A binding site that mixes exposed aromatic and aliphatic side chains with charged and polar groups poses a twofold chemical problem. A partner must shield the oily surface from water, and it must also replace the hydrogen bonds that polar groups lose when they are covered. Here the site belongs to the type IV secretion protein Rhs from Enterobacterales, and the partner is a helical minibinder of 93 residues.

Target sequence: MTEENKDTLKEGGIRLLTSGETELARSVFGSTIEYHTVRIHHGSYLPFNLQDEHTAMTPNGEIYFRNEYRDDFSQTTDNLQHLFIHEMSHVWQRAKGMNVIARGLVSWLVSYRYKLDGRLLSEYPMEQQAQIIADNFTLQARDYSAWRRLRRNNIITLDGDISEIVIRKSYRNVLRGFPW

Starting binder: EEFTPEERAFFRGSGFRMSRSMARYIRYVLRHAKDLSPEEREFLEALLKARENGTISPEEAEKFYEKYDPIDEEEFIEAIEAANREMEAEAEQ

Predicted complex (target, then binder):
Amino acid sequence: MTEENKDTLKEGGIRLLTSGETELARSVFGSTIEYHTVRIHHGSYLPFNLQDEHTAMTPNGEIYFRNEYRDDFSQTTDNLQHLFIHEMSHVWQRAKGMNVIARGLVSWLVSYRYKLDGRLLSEYPMEQQAQIIADNFTLQARDYSAWRRLRRNNIITLDGDISEIVIRKSYRNVLRGFPW
Amino acid sequence: EEFTPEERAFFRGSGFRMSRSMARYIRYVLRHAKDLSPEEREFLEALLKARENGTISPEEAEKFYEKYDPIDEEEFIEAIEAANREMEAEAEQ
């Protein structure tokens, strides 16, 4: 499939990352991911289409999108790029040896909301790590206005002091050494 | 209870939902998965039980995962995906 192909991959289809998606993810994860091995599915990981239409999953190092699937996330809106980077964070976590599927099931019981309180990224639950990475990506790739808009829409999930000066410092602190 | 649209957006990226759908799915895996180890089966059963008890903090979740940390990821994925295929095949009969 070429970058100029305008047909959307049908449900059930599988593809590799586009060059744009690879560059977007590389701006966050650097050389820590083997991007050429990452597959994107348009479809449900769960049987009987139990994966909600607005939920993405990355249980096994491959990403499953339902209705939020796009042929090239590098050309999408900030909320869809946030989603893409969040799911790529699970690809990164698995590459680091985390059991993403088991921890993902435990996250069924745990909130995505987080506070930036001096801990390093590795000290957070797995889903909160992915949120921190994607939330910071929005701030860096776009601006504070975009970050605030996504927070108002409950896409960005930081609690506490959200003033721009504070959060830029707090994200630098929590992400020291990232990616590894 | 079902999530609000805002809560559903919050849980995207993990497939996590505080809903009966996820409990139903885990029960189907327990029923259909032929290759779950005793540890994997215990883990899934404990998840269902923890949901029924209502609360789990991030710290409790980490202790819960540490107890089941020996679960081999590749074996677990294979068992789950085999169960998914079997469930879909049975529904198509």
């Amino acid at each position: 499939m070429t970058e100029e192909n305008k047909d959307t991959l049908k449900e059930g289809g599988i593809r590799l990352l586009t060059s744009g998606e690879t560059e977007l993810a590389r701006s966050v994860f650097g050389s820590t991911i083997e991007y050429h091995t990452v597959r994107i599915h348009h479809g449900s990981y769960l049987p009987f289409n139990l994966q909600d239409e607005h939920t993405a999953m990355t249980p096994n190092g491959e990403i499953y999108f339902r209705n939020e699937y796009r042929d090239d996330f590098s050309q999408t809106t900030d909320n869809l790029q946030h989603l893409f980077i969040h799911e790529m964070s699970h690809v990164w976590q698995r590459a680091k040896g985390m059991n993403v599927i088991a921890r993902g099931l435990v996250s069924w019981l745990v909130s995505y909301r987080y506070k930036l309180d001096g801990r390093l990224l590795s000290e957070y639950p797995m889903e909160q790590q992915a949120q921190i990475i994607a939330d910071n990506f929005t701030l860096q790739a776009r601006d504070y206005s975009a970050w605030r808009r996504l927070r108002r829409n409950n896409i960005i999930t930081l609690d506490g002091d959200i003033s721009e000066i504070v959060i830029r410092k707090s994200y630098r602190n929590v992400l020291r050494g990232f990616p590894w | 209870e079902e999530f609000t649209p805002e809560e559903r957006a919050f849980f995207r990226g993990s497939g996590f939902r505080m809903s009966r759908s996820m409990a139903r799915y885990i029960r189907y895996v327990l029923r259909h998965a032929k290759d779950l180890s005793p540890e994997e089966r215990e883990f899934l059963e404990a998840l269902l039980k923890a949901r029924e008890n209502g609360t789990i903090s991030p710290e409790e979740a980490e202790k819960f995962y540490e107890k089941y940390d020996p679960i081999d990821e590749e074996e677990f994925i294979e068992a789950i995906e085999a169960a998914n295929r079997e469930m879909e095949a049975e529904a198509e009969q």

All structures are computed rather than measured, so every effect on binding is a prediction. Each trial makes one or two swaps in the binder and is compared with the working design, the best one so far.

Trial 1 pairs Asp72Asn with Glu73Tyr. Predicted binding by this variant trails that of the working design. Asp72, in a loop, only grazes target Asn99, but Glu73, in helix 5, lies against it and forms a salt bridge with target Arg94. The variant has no reliable docking position. Losing two negative charges near an arginine may matter, as may the bulk of tyrosine.

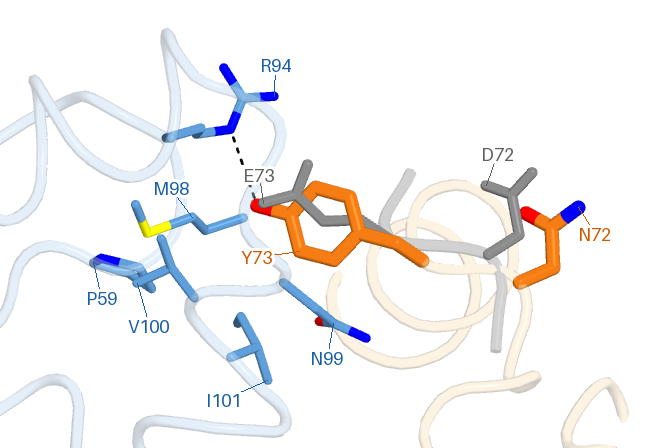
Asp72Asn and Glu73Tyr near target Arg94 and Asn99, with old side chains gray, new ones orange and target residues blue. Dashes in these pictures mark polar contacts in a single prediction; only those that persist from model to model count as bonds in the text.

Trial 2 combines Phe11Tyr and Ile26Gln, and the modeled interaction with the target is preserved. In helix 1, Phe11 brushes target Tyr112, whereas Tyr11 rests on target Glu68, Leu83 and Ile155. In helix 2, Ile26 lies against target Trp108, which the polar Gln26 only skims. A gain may offset a loss, but the working design stays.

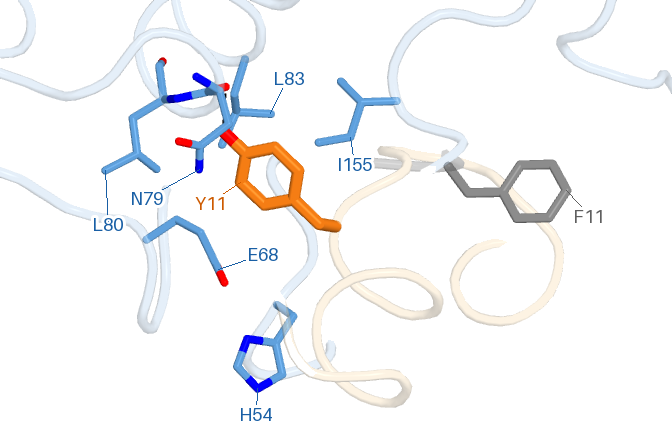
Phe11Tyr near target Glu68, Leu83 and Ile155, with the old binder laid onto the new pose.

Trial 3 is Leu44Arg, which the modeling suggests greatly loosens binding. Leu44, in helix 3, makes only glancing contact with target Leu105, yet with arginine there the binder finds no dependable pose. So small a contact hardly explains the loss. The leucine may support the binder's own hydrophobic core, where a charge would be costly.

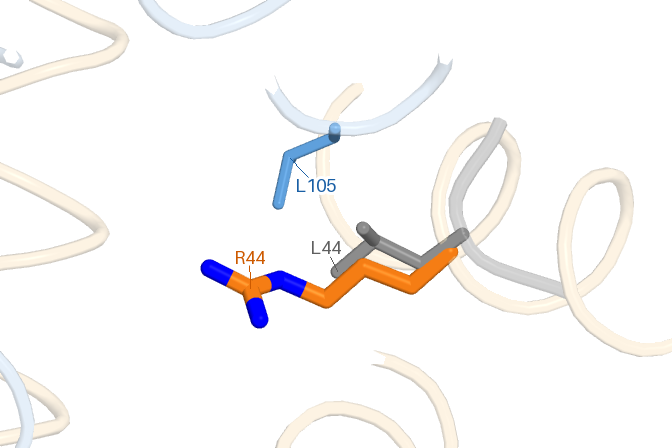
Leu44Arg beside target Leu105.

Trial 4 makes Met18Leu and Asp72Tyr, and computed binding falls below that of the working design. Both swaps lie in loops. Leu18 sits on target Trp108 as methionine does, while Tyr72 gives up the light touch on target Asn99. Helix 5 also loses contacts with target Arg94, Asn60 and the Tyr45 backbone, so a change at neighboring position 72 may disturb its seating.

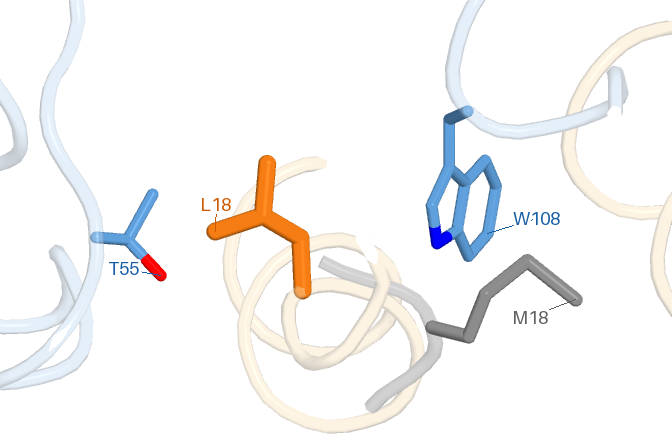
Met18Leu near target Thr55 and Trp108, with the old binder laid onto the new pose.

Trial 5 is Leu44Gln, and the predicted interaction is weakened. Again a residue that scarcely reaches target Leu105 is replaced, and again no trustworthy pose emerges. Glutamine is neutral and costs less than arginine, which suggests that polarity is unwelcome here and charge especially so.

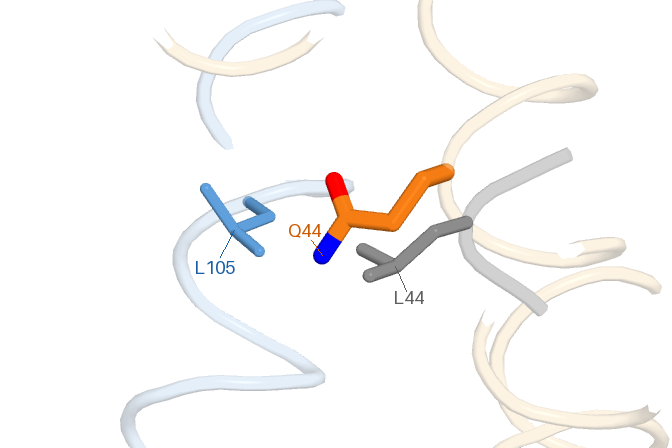
Leu44Gln beside target Leu105.

Trial 6 joins Arg12Leu to Gly13Gln, and the modeled complex points to looser binding. Arg12, in helix 1, hydrogen-bonds to the backbone of target Asn79 and lies along target Leu83 and Ile155. The backbone of Gly13, in the following loop, bonds to target Glu87. Neither replacement holds a contact, and the binder shifts, bringing its Met18 onto target Thr55 and Met57. That new packing apparently cannot repay the loss.

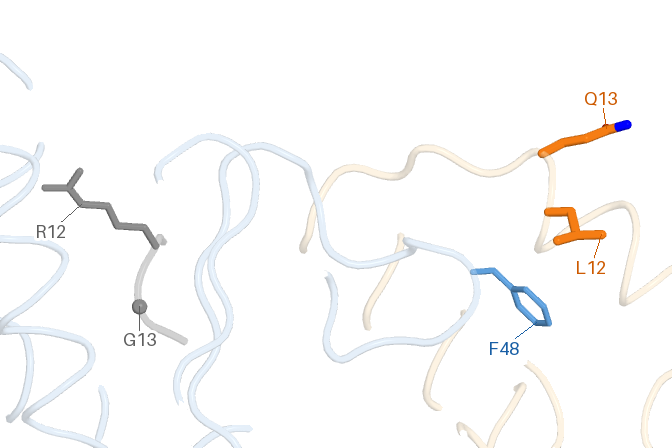
Arg12Leu and Gly13Gln with target Phe48, the old binder laid onto the new pose.

Trial 7 makes Glu6Leu and Arg12His in helix 1. Expected binding lags behind that of the working design. Leu6 loses the faint contact of glutamate with target Asn154. His12 trades the arginine's contacts for a backbone hydrogen bond to target Tyr112, the pose moves, and binder Asn84 releases the backbone of target Tyr45. Arginine's reach may matter in this pose, although neither trial changes it alone.

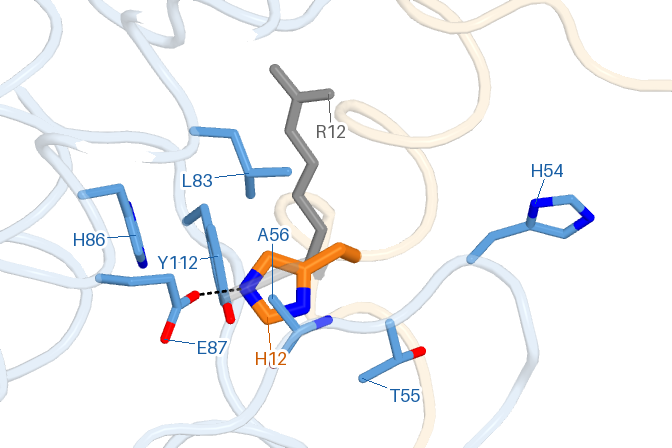
Arg12His near target Leu83, Glu87 and Tyr112.

Trial 8 is Leu47Lys, and the computed interaction is severely weakened. Leu47, in helix 3, nestles against target Leu105 and Val106, whereas the lysine variant has no convincing pose. These aliphatic side chains offer an ammonium group nothing in exchange for the water it would shed, a likely reason for the loss.

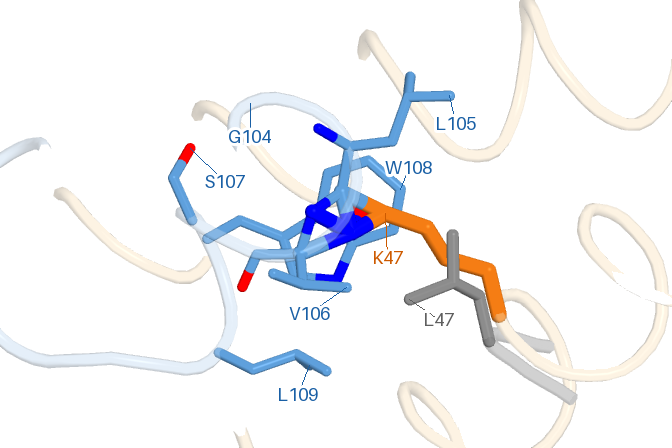
Leu47Lys against target Leu105 and Val106.

Trial 9 combines Phe43Glu and Leu44Lys, which the modeling suggests loosen binding drastically. Phe43 covers target Ala102, Leu105 and Val106, and Leu44 lies at the edge of that patch. With both charged, no reliable complex forms. Helix 3 appears to need a nonpolar face, but the earlier losses at position 44 mean that Glu43 cannot be singled out.

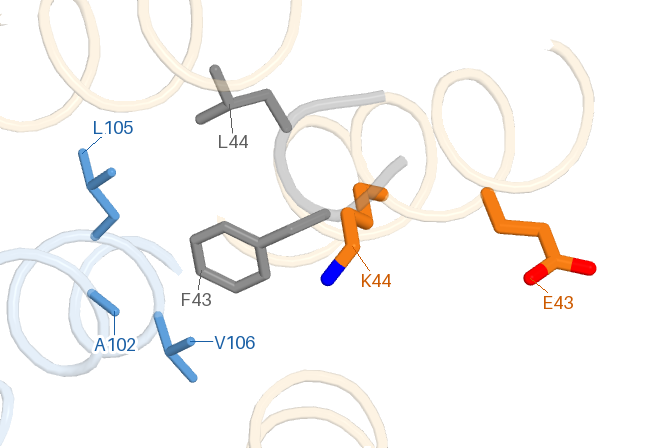
Phe43Glu and Leu44Lys near target Ala102, Leu105 and Val106, with the variant laid onto the earlier pose.

Trial 10 pairs Phe10Ile with Glu81Gly, and predicted binding falls short of the working design's. Phe10, in helix 1, rests on target Ser111 and Tyr112. Glu81, in helix 5, hydrogen-bonds to target Tyr45 and Asn60. The variant cannot be placed with confidence. Glycine removes the bonding side chain and tends to destabilize helices, while isoleucine offers less surface than a ring, so either could contribute.

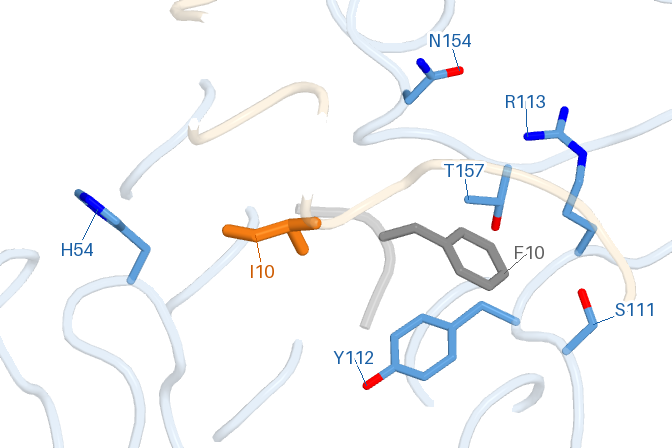
Phe10Ile near target Ser111 and Tyr112, with the variant laid onto the earlier pose.

Trial 11 is Ile77Leu, and the modeled interaction is maintained. Both isomers pack from helix 5 against target Asn60 and Ile101, so nonpolar bulk seems to matter more than branching. Elsewhere, binder Phe10 gains target Ile155 while binder Asn84 loses its bond to the target Tyr45 backbone. The working design keeps isoleucine.

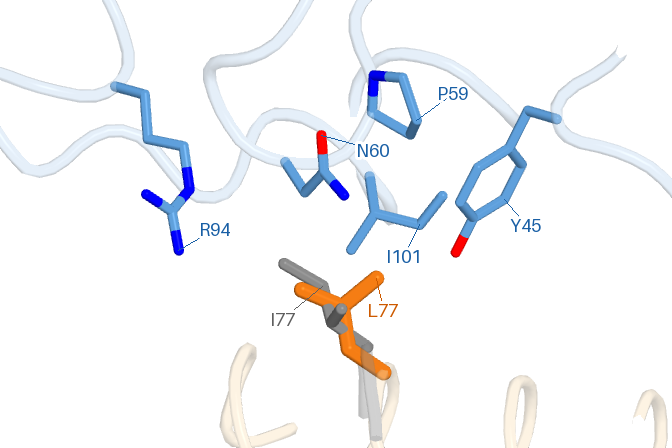
Ile77Leu beside target Asn60 and Ile101.

Trial 12 makes Tyr28Lys and Phe43Tyr, and the modeled complex indicates looser binding. Lys28, in helix 2, just reaches target Phe48, where tyrosine has no lasting contact. Tyr43 keeps the phenylalanine's packing and adds a hydrogen bond to the target Ala102 backbone. However, the binder shifts. Despite some new contacts, its Phe76 leaves target Leu105, and helix 5 loses hydrogen bonds to target Asn60 and Tyr45. One added bond may not be worth a rearranged interface.

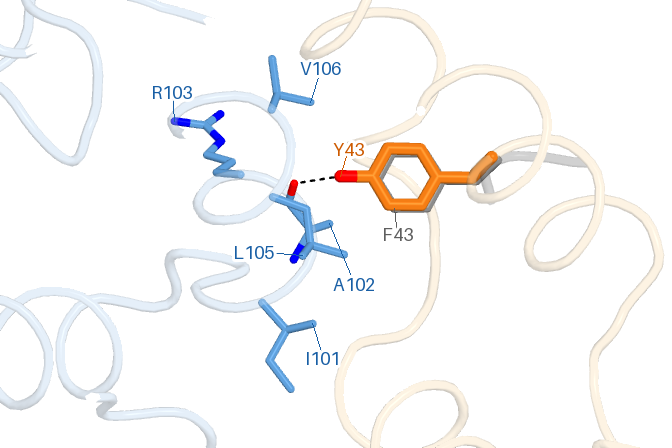
Phe43Tyr near target Ala102, Leu105 and Val106.

Trial 13 combines Glu73Val and Phe76Gln in helix 5. Computed binding trails the working design's by a wide margin, and no dependable pose remains. Valine cannot form the salt bridge to target Arg94, and glutamine replaces a ring that covers target Ile101, Ala102 and Leu105. Putting an amide on that oily patch is a plausible cause, though the swaps are not separated.

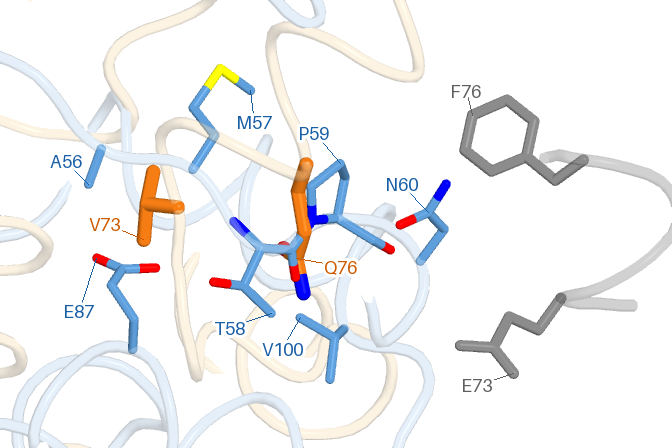
Glu73Val and Phe76Gln near target Pro59, Asn60 and Val100, with the variant laid onto the earlier pose.

Trial 14 pairs Arg24Tyr with Asn84Val, and the predicted interaction is weakened, with no secure pose. Arg24, in helix 2, hardly meets target Leu50. Asn84, in helix 5, lies on target Pro47 and bonds to the target Tyr45 backbone. Valine has no side-chain donor and suits helices poorly, which may account for part of the loss.

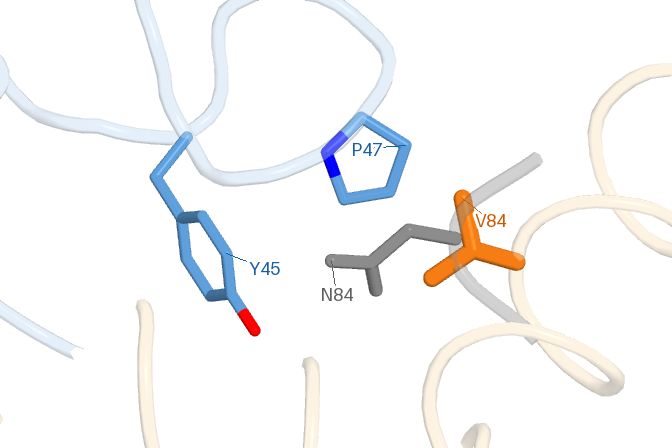
Asn84Val beside target Tyr45 and Pro47.

Trial 15 is Arg8Lys, which the modeling suggests tightens binding. Arg8, in helix 1, only brushes target Asp52, and Lys8 has no persistent contact, so the local chemistry does not explain the gain. Elsewhere, binder Arg17 settles on target Tyr112 and binder Glu74 forms a salt bridge with target Arg94. Lys8 enters the working design.

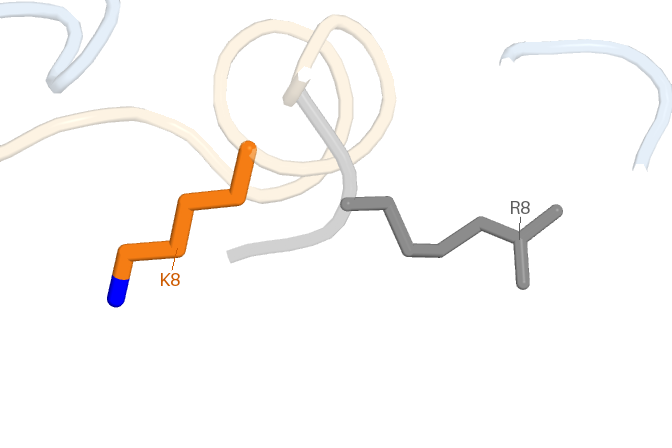
Arg8Lys, with the old binder laid onto the new pose and no target residue close enough to draw.

Trial 16 makes Pro58Glu and Glu73Gln, and predicted binding surpasses that of the working design. Pro58, in helix 4, makes no steady contact, but Glu58 forms a salt bridge with target Arg119, hydrogen-bonds to target Gln128 and rests on target Pro125. Gln73 exchanges the bridge to target Arg94 for hydrogen bonds to the backbone of target Met98 and Val100, and packs on target Asn99 and Ile101. Unlike a carboxylate, an amide can donate to backbone carbonyls.

The pose shifts too: binder Met18 gains a backbone bond with target Trp108, while binder Phe16 and Arg17 lose contacts. Either swap could drive the improvement, and both are carried forward.

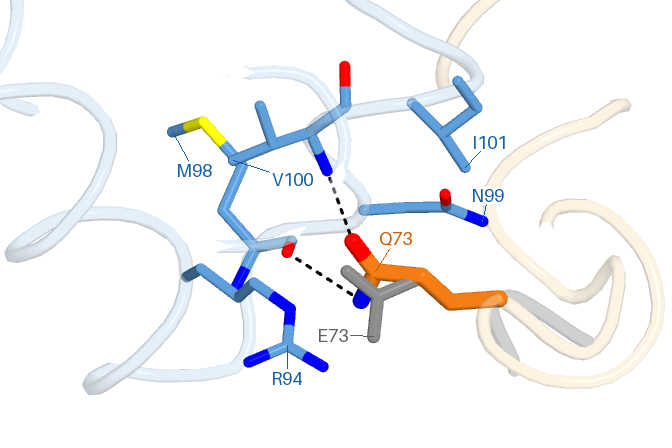
Glu73Gln among target Arg94, Met98, Asn99, Val100 and Ile101.

Trial 17 combines Met18Gln and Glu62Val, and the computed interaction is strengthened. Gln18 abandons methionine's contacts with target Trp108 and Leu109. In helix 4, Glu62 has by now lost its initial salt bridge to target Arg103, and Val62 also holds no contact. The gain is therefore probably indirect. As the binder moves, its Ser19 backbone and Ala23 engage target Trp108 and its Phe11 reaches target Leu50, although helix 2 gives up some packing. Both swaps join the working design.

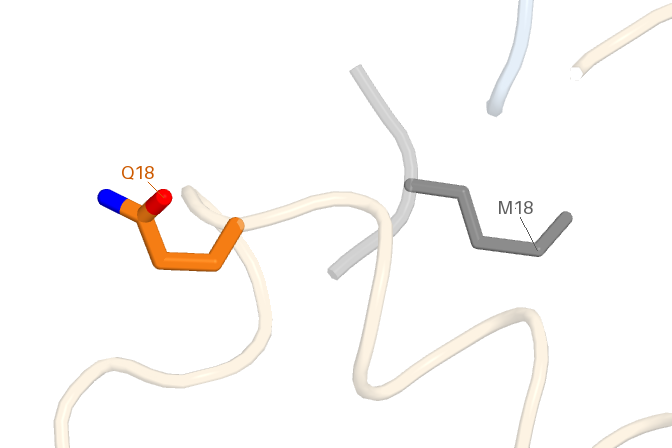
Met18Gln, with the old binder laid onto the new pose and no target residue close enough to draw.

Trial 18 is Arg51Ile, and the modeled complex suggests much looser binding. Arg51, in helix 3, lies across target Trp108 and Leu109, while the shorter isoleucine reaches only the tryptophan. Binder Ser19, Ala23 and Ile26 also lose hold of that residue. Arginine's long chain and flat guanidinium group probably help organize this cluster, so greater hydrophobicity is no substitute for fit. Arg51 stays.

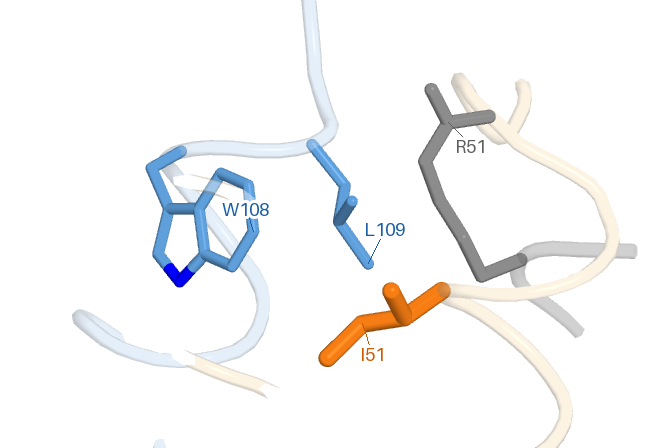
Arg51Ile beside target Trp108 and Leu109.

The best design overall comes from trial 17. It carries Arg8Lys, Met18Gln, Pro58Glu, Glu62Val and Glu73Gln, and is predicted to bind far better than the starting binder, in a confidently modeled complex.

Final binder: EEFTPEEKAFFRGSGFRQSRSMARYIRYVLRHAKDLSPEEREFLEALLKARENGTISEEEAVKFYEKYDPIDQEEFIEAIEAANREMEAEAEQ

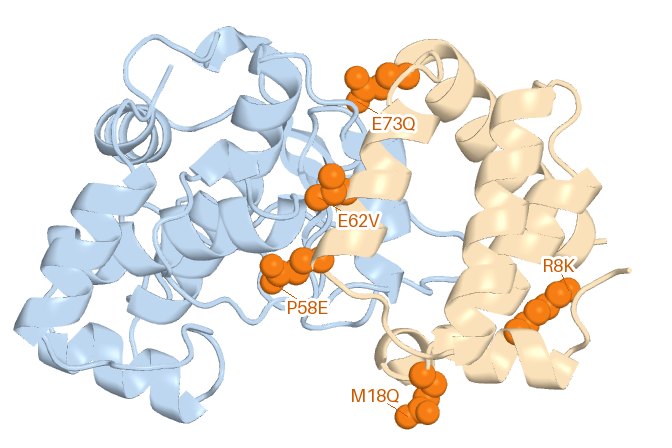
The whole final complex, with the target pale blue, the binder pale orange and side chains that differ from the start as orange spheres.

The predictions favor a binder that covers the target's nonpolar stretch from Ile101 to Leu109. Binder Phe43, Leu47 and Phe76 supply aromatic and aliphatic surface, position 77 accepts isoleucine or leucine, and Leu44 appears to provide support. Target Trp108 is best enclosed by helix 2 and a long arginine at binder position 51.

Around this center, the models favor matched polar groups: binder Glu58 for target Arg119 and Gln128, Gln73 for the target backbone at Met98 and Val100, Glu74 for target Arg94, and Glu81 for target Tyr45 and Asn60. The far end of helix 5 covers target Pro47 and Phe48. These assignments rest on modeled contacts and paired swaps, and so are less certain. The changes to avoid are charge on the nonpolar face of helix 3, polarity at position 44, shortening Arg51 to isoleucine, and probably the loss of the ring at position 76.